The target is a cupin domain protein from Acetobacteraceae.

Target sequence: MADSVRLAAADVAATPFVIPGAEGEFRIQVLNEDTARGVVTTIVHIPPGGRIPAHSHTKGAEMHYVLSGDLIDGGERLGPGAFLTHPAGMVHGPHESEGGAQVLTVQQWQSTDGDFDFHPA

Starting minibinder sequence: NEAMIFAEILFKMILIMPRNGYDSQEIAEITEEFVAAYREVIANGGDPDDEKFLRRAHDQMLELLEDDPEIQAELRRNKEEILAAQ

Structure prediction before any mutation:
Amino acid sequence: MADSVRLAAADVAATPFVIPGAEGEFRIQVLNEDTARGVVTTIVHIPPGGRIPAHSHTKGAEMHYVLSGDLIDGGERLGPGAFLTHPAGMVHGPHESEGGAQVLTVQQWQSTDGDFDFHPA
Amino acid sequence: NEAMIFAEILFKMILIMPRNGYDSQEIAEITEEFVAAYREVIANGGDPDDEKFLRRAHDQMLELLEDDPEIQAELRRNKEEILAAQ
Repeated sequence: MADSVRLAAADVAATPFVIPGAEGEFRIQVLNEDTARGVVTTIVHIPPGGRIPAHSHTKGAEMHYVLSGDLIDGGERLGPGAFLTHPAGMVHGPHESEGGAQVLTVQQWQSTDGDFDFHPA
Repeated sequence: NEAMIFAEILFKMILIMPRNGYDSQEIAEITEEFVAAYREVIANGGDPDDEKFLRRAHDQMLELLEDDPEIQAELRRNKEEILAAQ
């Protein structure tokens, strides 16, 4: 059913990505979706001055790995190579970037119903 | 709220379209138009939390995908679920 995925991120066009309550024009590159688990692997492009308000996820933990730029997570500045995870149910953020950032994410965004698992604090 | 529903619809488009043979450039172009329609409503003083806006945005999305009945069917089910939850 599922096959191996091999791709270069440069070959995946970034699409607009709307986050409720966020400031700035975010973009997203979807690299993989594991439909059996509802897990999506993406690169999120945070624009300069971008901000995602404090929020939680109920379906699973979120994982971020900073590929480039600066990610400010709950006031803590993280640079390339930084890794973070927030467990399900925990309010976290805001997520901000002054100069913009590209962040690899692995998240359980969907249940079997395809919910957008984003709950503003 | 309807802004949350819009974000959900957009995200589902981004996930569904590759399964139906759209390449990433096609997905980017179609989603750009969808988001542009959303932003135009706001720029013209519309209320993004208004059910009529969601209905209009969803109808525009279906027009962009008019040649793909499988995607349209999936997106119509999503609309029904969202409306039933209200």

All structures and outcomes described here come from computation, and none has been measured in an experiment.

## Round 1: L10Y+E32L

Is the L10Y+E32L variant better, worse or the same as the starting design for binding the target?

Prediction: Far worse. In the starting design, binder Leu10 in helix 1 rests against target Val18, while binder Glu32 in helix 2 lies against target Pro16 and forms a salt bridge with Arg27. The variant has no reliable modelled position on the target. Leucine cannot keep the salt bridge, and tyrosine may be too bulky at position 10, but this round cannot separate the effects. The starting sequence remains the working design.

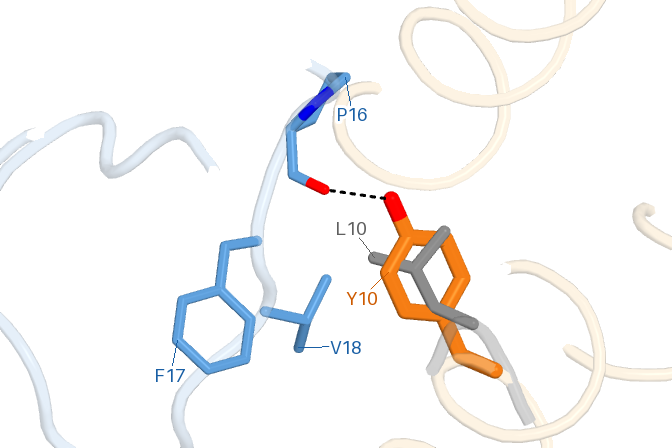
L10Y near target Pro16, Phe17 and Val18, with the old side chain gray, the new one orange and target residues blue. In every panel, a dashed line is a polar contact in that particular model; the text counts only contacts that most of the models share.

## Round 2: I27H

What is your best estimate: does I27H strengthen, weaken or preserve binding?

Prediction: It weakens binding greatly, by this estimate. Binder Ile27 in helix 2 only grazes target Thr15, and the histidine variant cannot be placed with confidence. So light a contact does not explain the loss, though a polar ring might disturb the binder's own packing. Ile27 stays.

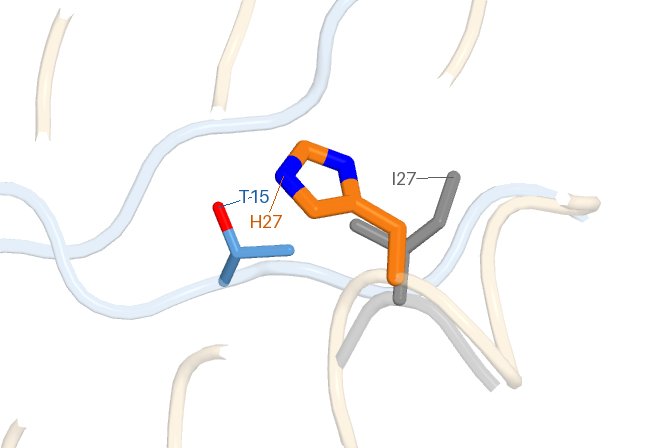
I27H beside target Thr15.

## Round 3: S24V

Would you rate S24V as positive, negative or null for affinity?

Prediction: Negative, most likely. Binder Ser24 in helix 2 hydrogen-bonds to the target backbone at Asp11 and Ala13 and sits against Val12. How the variant would dock is uncertain, but valine has no hydroxyl to make those bonds, which plausibly accounts for the decline. Ser24 is kept.

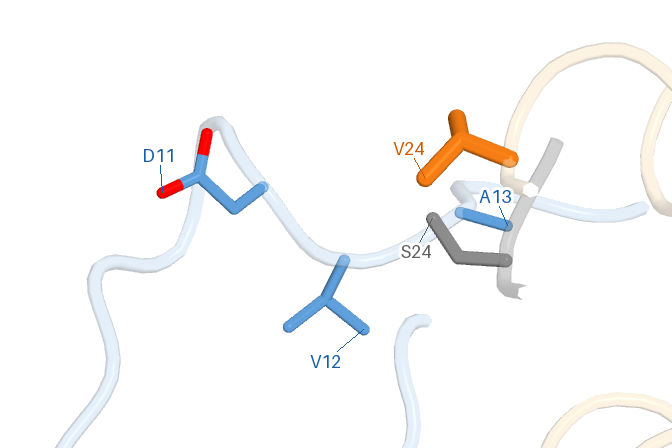
S24V with target Asp11, Val12 and Ala13.

## Round 4: E8N

If E8N were adopted, would it be worth keeping for binding purposes?

Prediction: Not especially; computed binding barely changes. Binder Glu8 in helix 1 touches target Asp115 and Phe116, bringing its negative charge close to that of the aspartate. Asparagine removes that charge, stays against Phe116 and hydrogen-bonds to its backbone. The chemistry looks more suitable but brings no clear benefit, so the working design keeps Glu8.

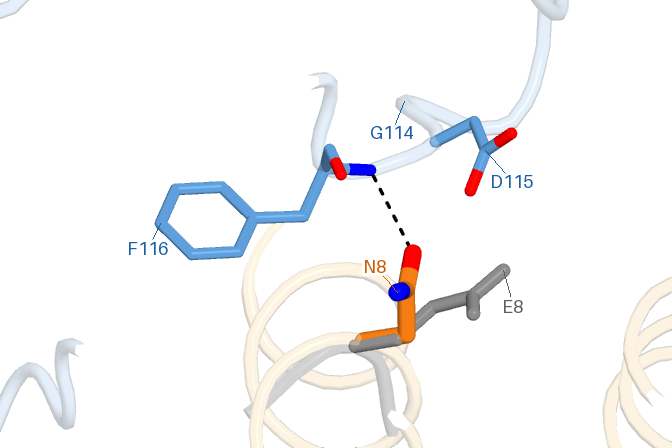
E8N with target Gly114, Asp115 and Phe116.

## Round 5: E32Q

Is E32Q a gain-of-affinity substitution?

Prediction: No, it is expected to reduce affinity. Glutamine is about the size of binder Glu32 but lacks the charge that pairs with target Arg27, and no dependable complex emerges with it. A loss from so conservative a change suggests that the salt bridge matters, beyond any packing against target Pro16. Glu32 stays.

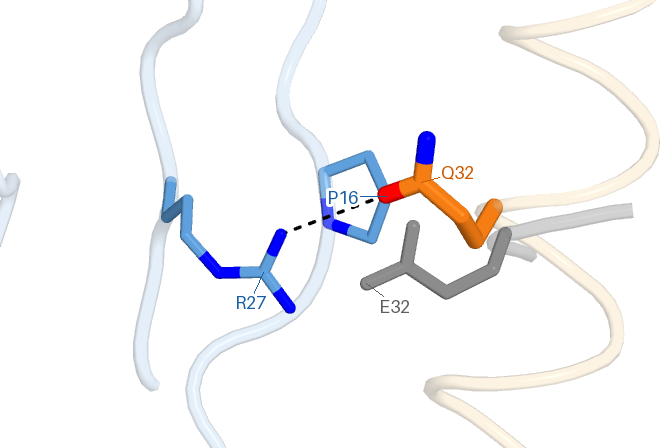
E32Q beside target Pro16 and Arg27.

## Round 6: R19Q+E81G

Does the R19Q+E81G variant bind better than, worse than or the same as the working design?

Prediction: Worse. Binder Arg19 in helix 1 forms a salt bridge with target Glu33, whereas binder Glu81 in helix 4 only brushes target Asp113. The variant's placement is unresolved. Losing the salt bridge is a natural explanation, but glycine could also loosen helix 4, and neither substitution is tested alone. Both are dropped.

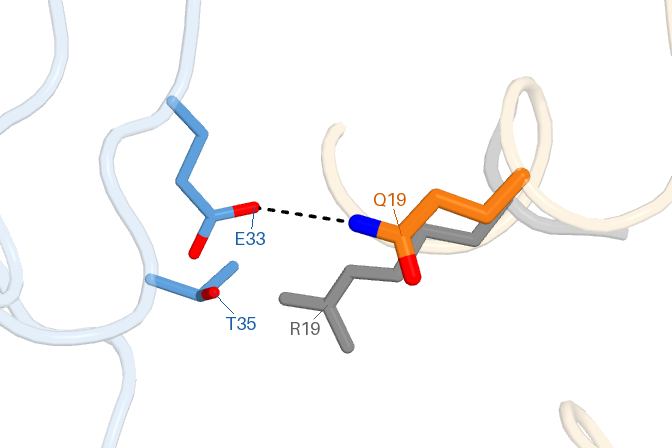
R19Q near target Glu33 and Thr35.

## Round 7: E8L

Could you estimate whether E8L strengthens, weakens or preserves binding?

Prediction: It roughly preserves binding, by this estimate. Leucine removes the like charge beside target Asp115, keeps the contacts with Asp115 and Phe116, and reaches Gln110. Elsewhere, binder Phe11 loses touch with target Phe116, binder Lys12 with target Gly114, and binder Leu15 with target Val30. These losses may offset any local gain, and E8L is not carried forward.

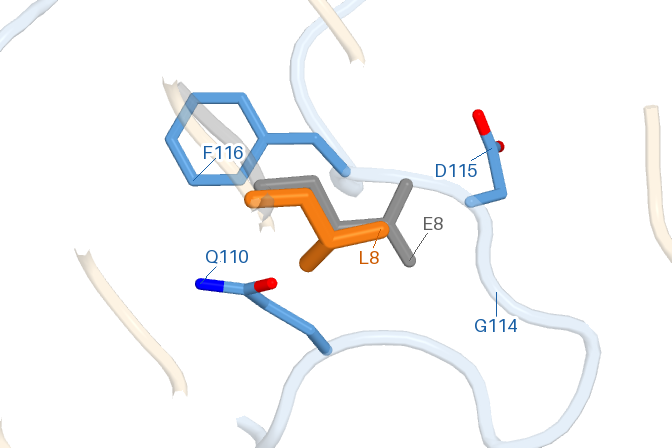
E8L among target Gln110, Gly114, Asp115 and Phe116.

## Round 8: E32V

For affinity, does E32V rate as positive, negative or null?

Prediction: Strongly negative, most likely. Valine cannot replace the salt bridge from binder Glu32 to target Arg27, and the variant finds no convincing bound arrangement. Valine fares worse than glutamine, perhaps because it is also short, nonpolar and branched near the backbone, a shape that suits helices poorly. Glu32 is retained.

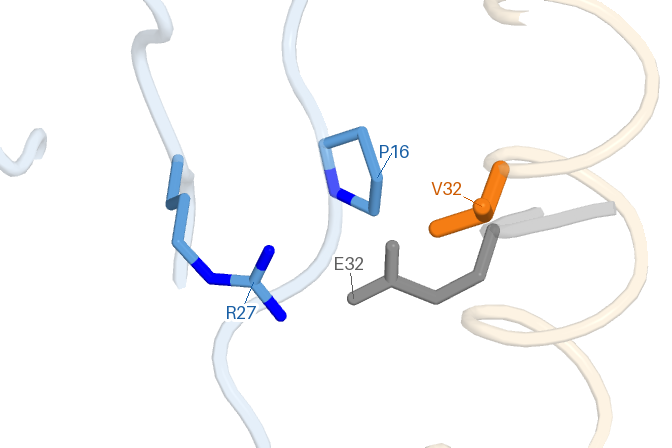
E32V beside target Pro16 and Arg27.

## Round 9: E8N+F11M

Would E8N+F11M be worth keeping for the sake of binding?

Prediction: Not especially; modelled binding hardly moves. Binder Phe11 in helix 1 nestles against target Phe17, Trp109 and Phe116, and methionine reaches the same aromatic patch. Binder Asn8 only skims target Gly114, Asp115 and Phe116. Binder Ile14 gains contact with target Ile28, while binder Leu15 leaves target Val30. Since E8N alone is neutral, flexible, hydrophobic methionine appears to be an adequate stand-in for the ring. The working design is unchanged.

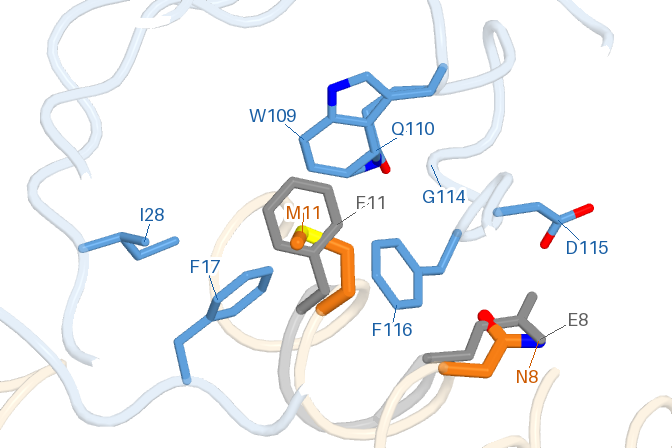
E8N+F11M with target residues including Phe17, Trp109, Asp115 and Phe116.

## Round 10: A3G

Does the A3G substitution bring a gain in affinity?

Prediction: Yes, computed affinity improves greatly. Binder residue 3, in the loop before helix 1, scarcely reaches target Pro20 as either alanine or glycine. The differences lie elsewhere: binder Met4, Gln25 and Ile27 settle against target Pro120, Ala13 and Thr15, respectively, while binder Leu15 loses target Val30. Glycine's backbone freedom may let the helices seat differently, although the contacts do not establish this. A3G enters the working design.

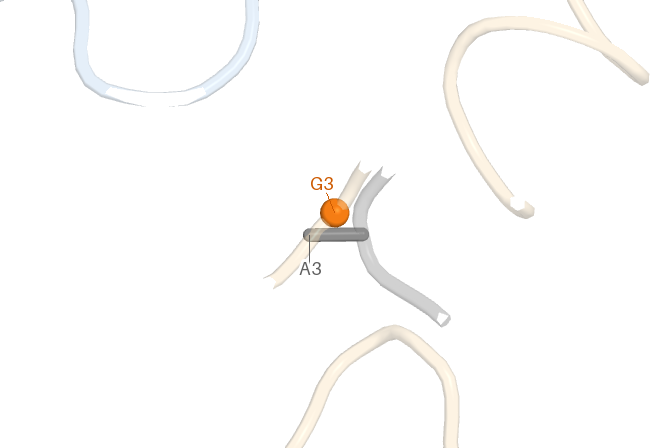
A3G, with no target residue close enough to be drawn.

## Round 11: E8A

Is the E8A variant better, worse or the same for binding, compared with the new working design?

Prediction: Worse. Binder Glu8 now rests only on target Phe116, and alanine keeps that contact. Binder Ile14 and Thr31 pick up target Thr15 as binder Ile27 lets go of it, and binder Leu15 regains target Val30. These shifts offer no clear reason for the decline. Glu8 stays.

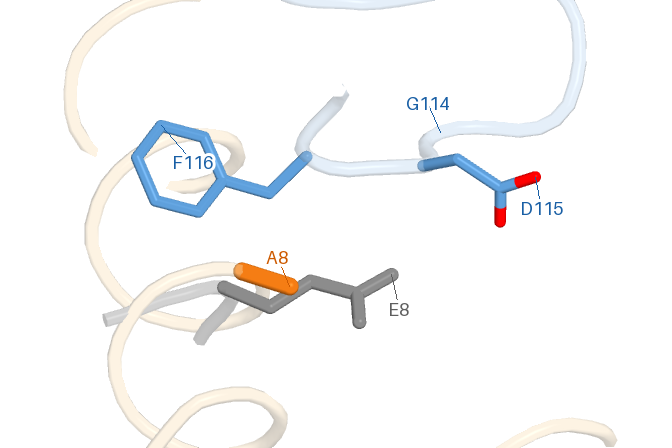
E8A with target Gly114, Asp115 and Phe116.

## Round 12: M4Q

By your best estimate, does M4Q strengthen, weaken or preserve binding?

Prediction: It preserves binding, more or less. Binder Met4 in helix 1 lies against target Pro20, Phe118 and Pro120. Glutamine keeps Pro20 and trades the other packing for a hydrogen bond to the Phe118 backbone. The polar bond may compensate for the lost hydrophobic contact, but with no net gain, Met4 remains.

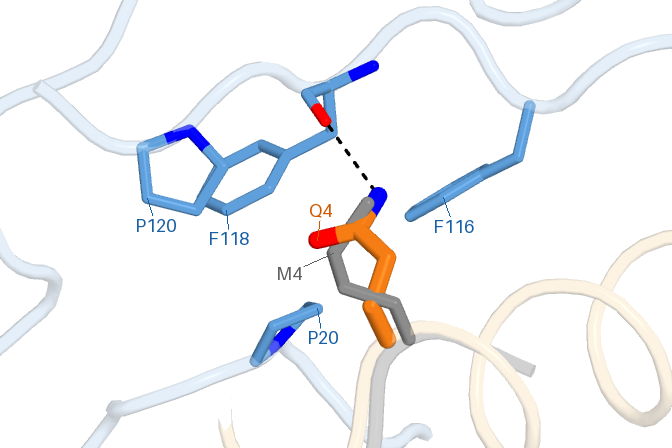
M4Q among target Pro20, Phe116, Phe118 and Pro120.

## Round 13: F11I

How would you rate F11I for affinity: positive, negative or null?

Prediction: Negative, most likely. Isoleucine touches target Phe17, Trp109 and Phe116 just as binder Phe11 does, so the partners alone do not explain the result. Its short, branched side chain may fill this aromatic site less well than a flat ring or the pliable methionine tolerated earlier. Phe11 is kept.

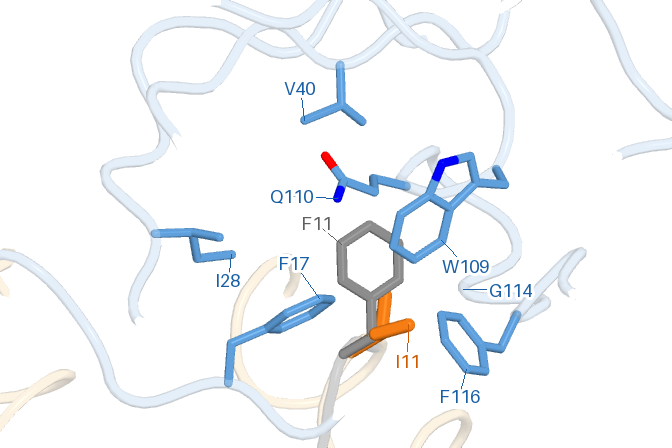
F11I with target residues including Phe17, Ile28, Trp109 and Phe116.

## Round 14: M13A+P18Y

If M13A+P18Y were adopted, would the pair be worth keeping for binding?

Prediction: Yes, binding is expected to improve. Both positions are in binder helix 1, and neither Met13 nor Pro18 makes lasting contact with the target. Ala13 makes none either, but Tyr18 reaches target Val30, and binder Arg39 gains a hydrogen bond to the backbone of target Phe26. Replacing proline may regularize the helix while adding a contact surface, though the credit cannot be assigned to either substitution alone. Both join the working design.

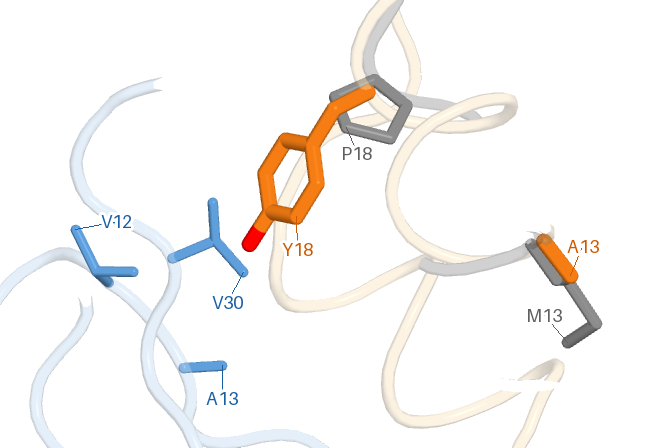
M13A+P18Y with target Val12, Ala13 and Val30.

## Round 15: L10S

Is L10S a substitution that raises affinity?

Prediction: Yes, modelled affinity improves. Binder Leu10 lies against target Phe17 and Val18 in the working design, and serine has no persistent target contact. However, binder Ile14 now meets target Thr15, and binder Tyr18 extends onto target Asn32 and Glu33. Binder Ile27 loses target Thr15, and binder Arg39 loses its bond to target Phe26.

A smaller residue may let helix 1 settle more favorably. That would fit the poor result with tyrosine here in round 1, although E32L clouds that comparison. L10S is carried forward.

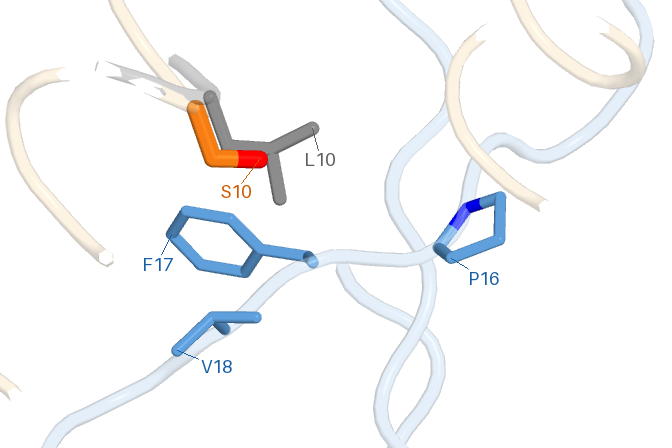
L10S near target Pro16, Phe17 and Val18.

## Round 16: F11Y

Can you tell me whether F11Y makes binding better, worse or the same?

Prediction: About the same. Binder Phe11 now touches target Ile28 as well as Phe17, Trp109 and Phe116. Tyrosine keeps the aromatic partners but loses Ile28, while binder Arg19 adds packing against target Glu33. The site seems to accommodate the hydroxyl without rewarding it, so the working design retains Phe11.

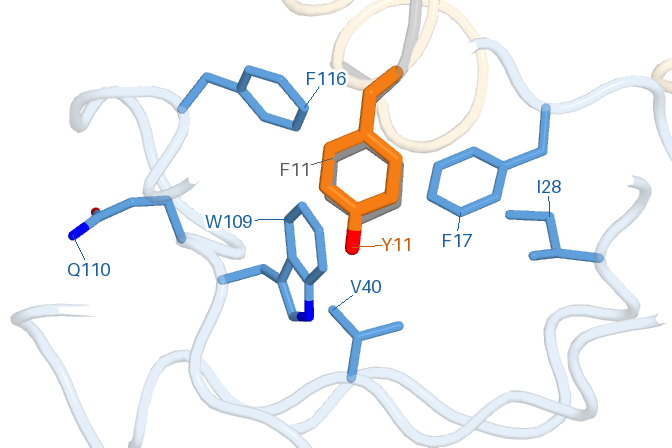
F11Y with target residues including Phe17, Ile28, Trp109 and Phe116.

## Round 17: M4R+E8A

Would you expect M4R+E8A to strengthen, weaken or preserve binding?

Prediction: Binding is about preserved, by this estimate. Binder Arg4 keeps methionine's contact with target Pro20 and gives up Phe118 and Pro120, forming instead a salt bridge with Asp115 and a hydrogen bond to the Phe116 backbone. Binder Ala8 stays against target Phe116 and hydrogen-bonds through its own backbone to target Gln110. Binder Lys12 loses its hydrogen bond and packing with target Gly114.

Arginine may offset the cost seen for E8A alone, but the working design has changed since that round. Neither substitution is adopted.

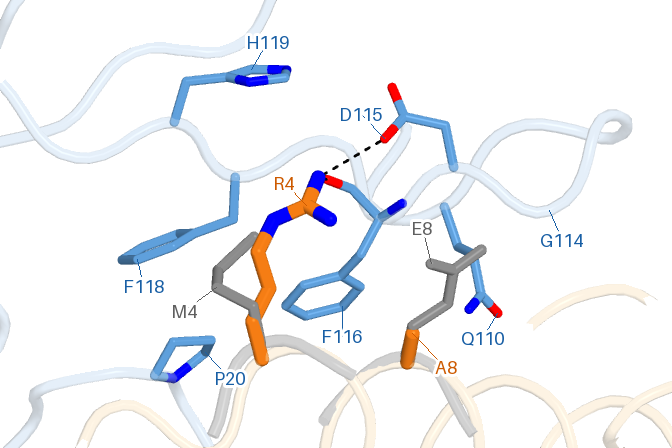
M4R+E8A with target residues including Pro20, Gln110, Asp115 and Phe116.

## Round 18: Y18W+R39H

Is Y18W+R39H best rated positive, negative or null for affinity?

Prediction: Null, most likely. Tryptophan covers target Val30, Asn32 and Glu33 as binder Tyr18 does. In helix 2, histidine keeps binder Arg39's packing against target Glu25 but not its salt bridge. Binder Lys12 shifts its packing from target Gly114 to Gln110, and binder Thr31 loses target Thr15 and Pro16. This salt bridge may be dispensable, unless tryptophan masks its loss. The pair is not kept.

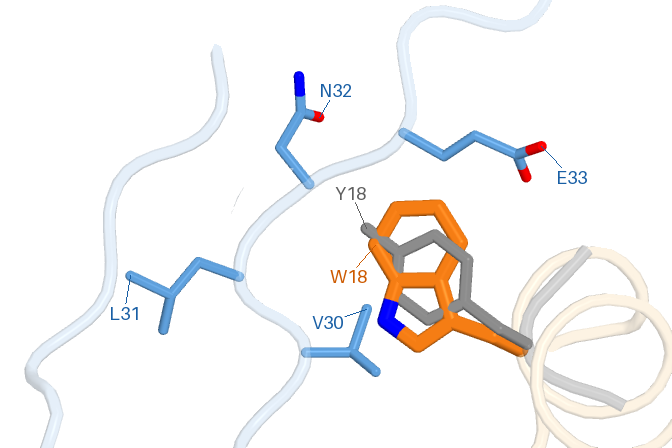
Y18W with target Val30, Leu31, Asn32 and Glu33.

## Which design comes out best?

The best design carries A3G+L10S+M13A+P18Y. It is predicted to bind far better than the starting design, and its interface is modelled with confidence.

Final sequence: NEGMIFAEISFKAILIMYRNGYDSQEIAEITEEFVAAYREVIANGGDPDDEKFLRRAHDQMLELLEDDPEIQAELRRNKEEILAAQ

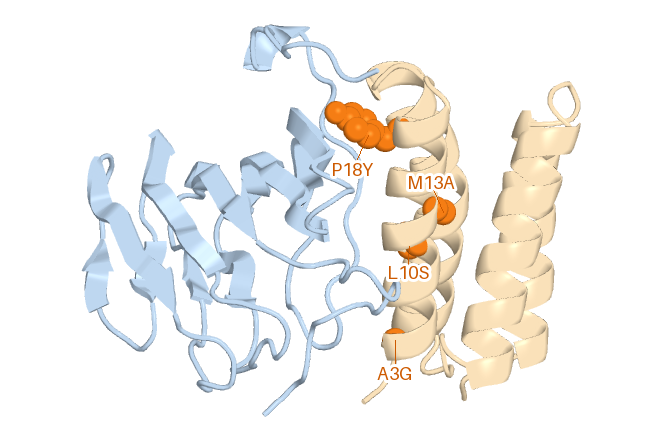
The whole final complex, with the target pale blue, the binder pale orange and the side chains that differ from the start as orange spheres.

## What does this target want from a binder?

Along binder helix 1, the predictions favor an aromatic ring or a flexible hydrophobic side chain at position 11, facing target Phe17, Trp109 and Phe116. They also favor a large aromatic at position 18, over target Val30, Asn32 and Glu33, although that gain comes together with M13A. Binder Arg19 opposite target Glu33 looks worth preserving, again on evidence from a paired change. Position 4, near target Pro20, accepts methionine or glutamine, and position 8 accepts glutamate, asparagine or leucine.

Along helix 2, the predictions favor particular polar partners: binder Ser24 with its hydroxyl on the target backbone at Ala13, and negatively charged binder Glu32 against target Arg27. The salt bridge from binder Arg39 to target Glu25 appears less critical. Small residues are favored at binder positions 3 and 10, where glycine and serine hardly engage the target but may help other residues do so.

The changes to avoid, by these predictions, are removing the charge at position 32, or introducing valine at 24, histidine at 27, isoleucine at 11 or, on its own, alanine at 8.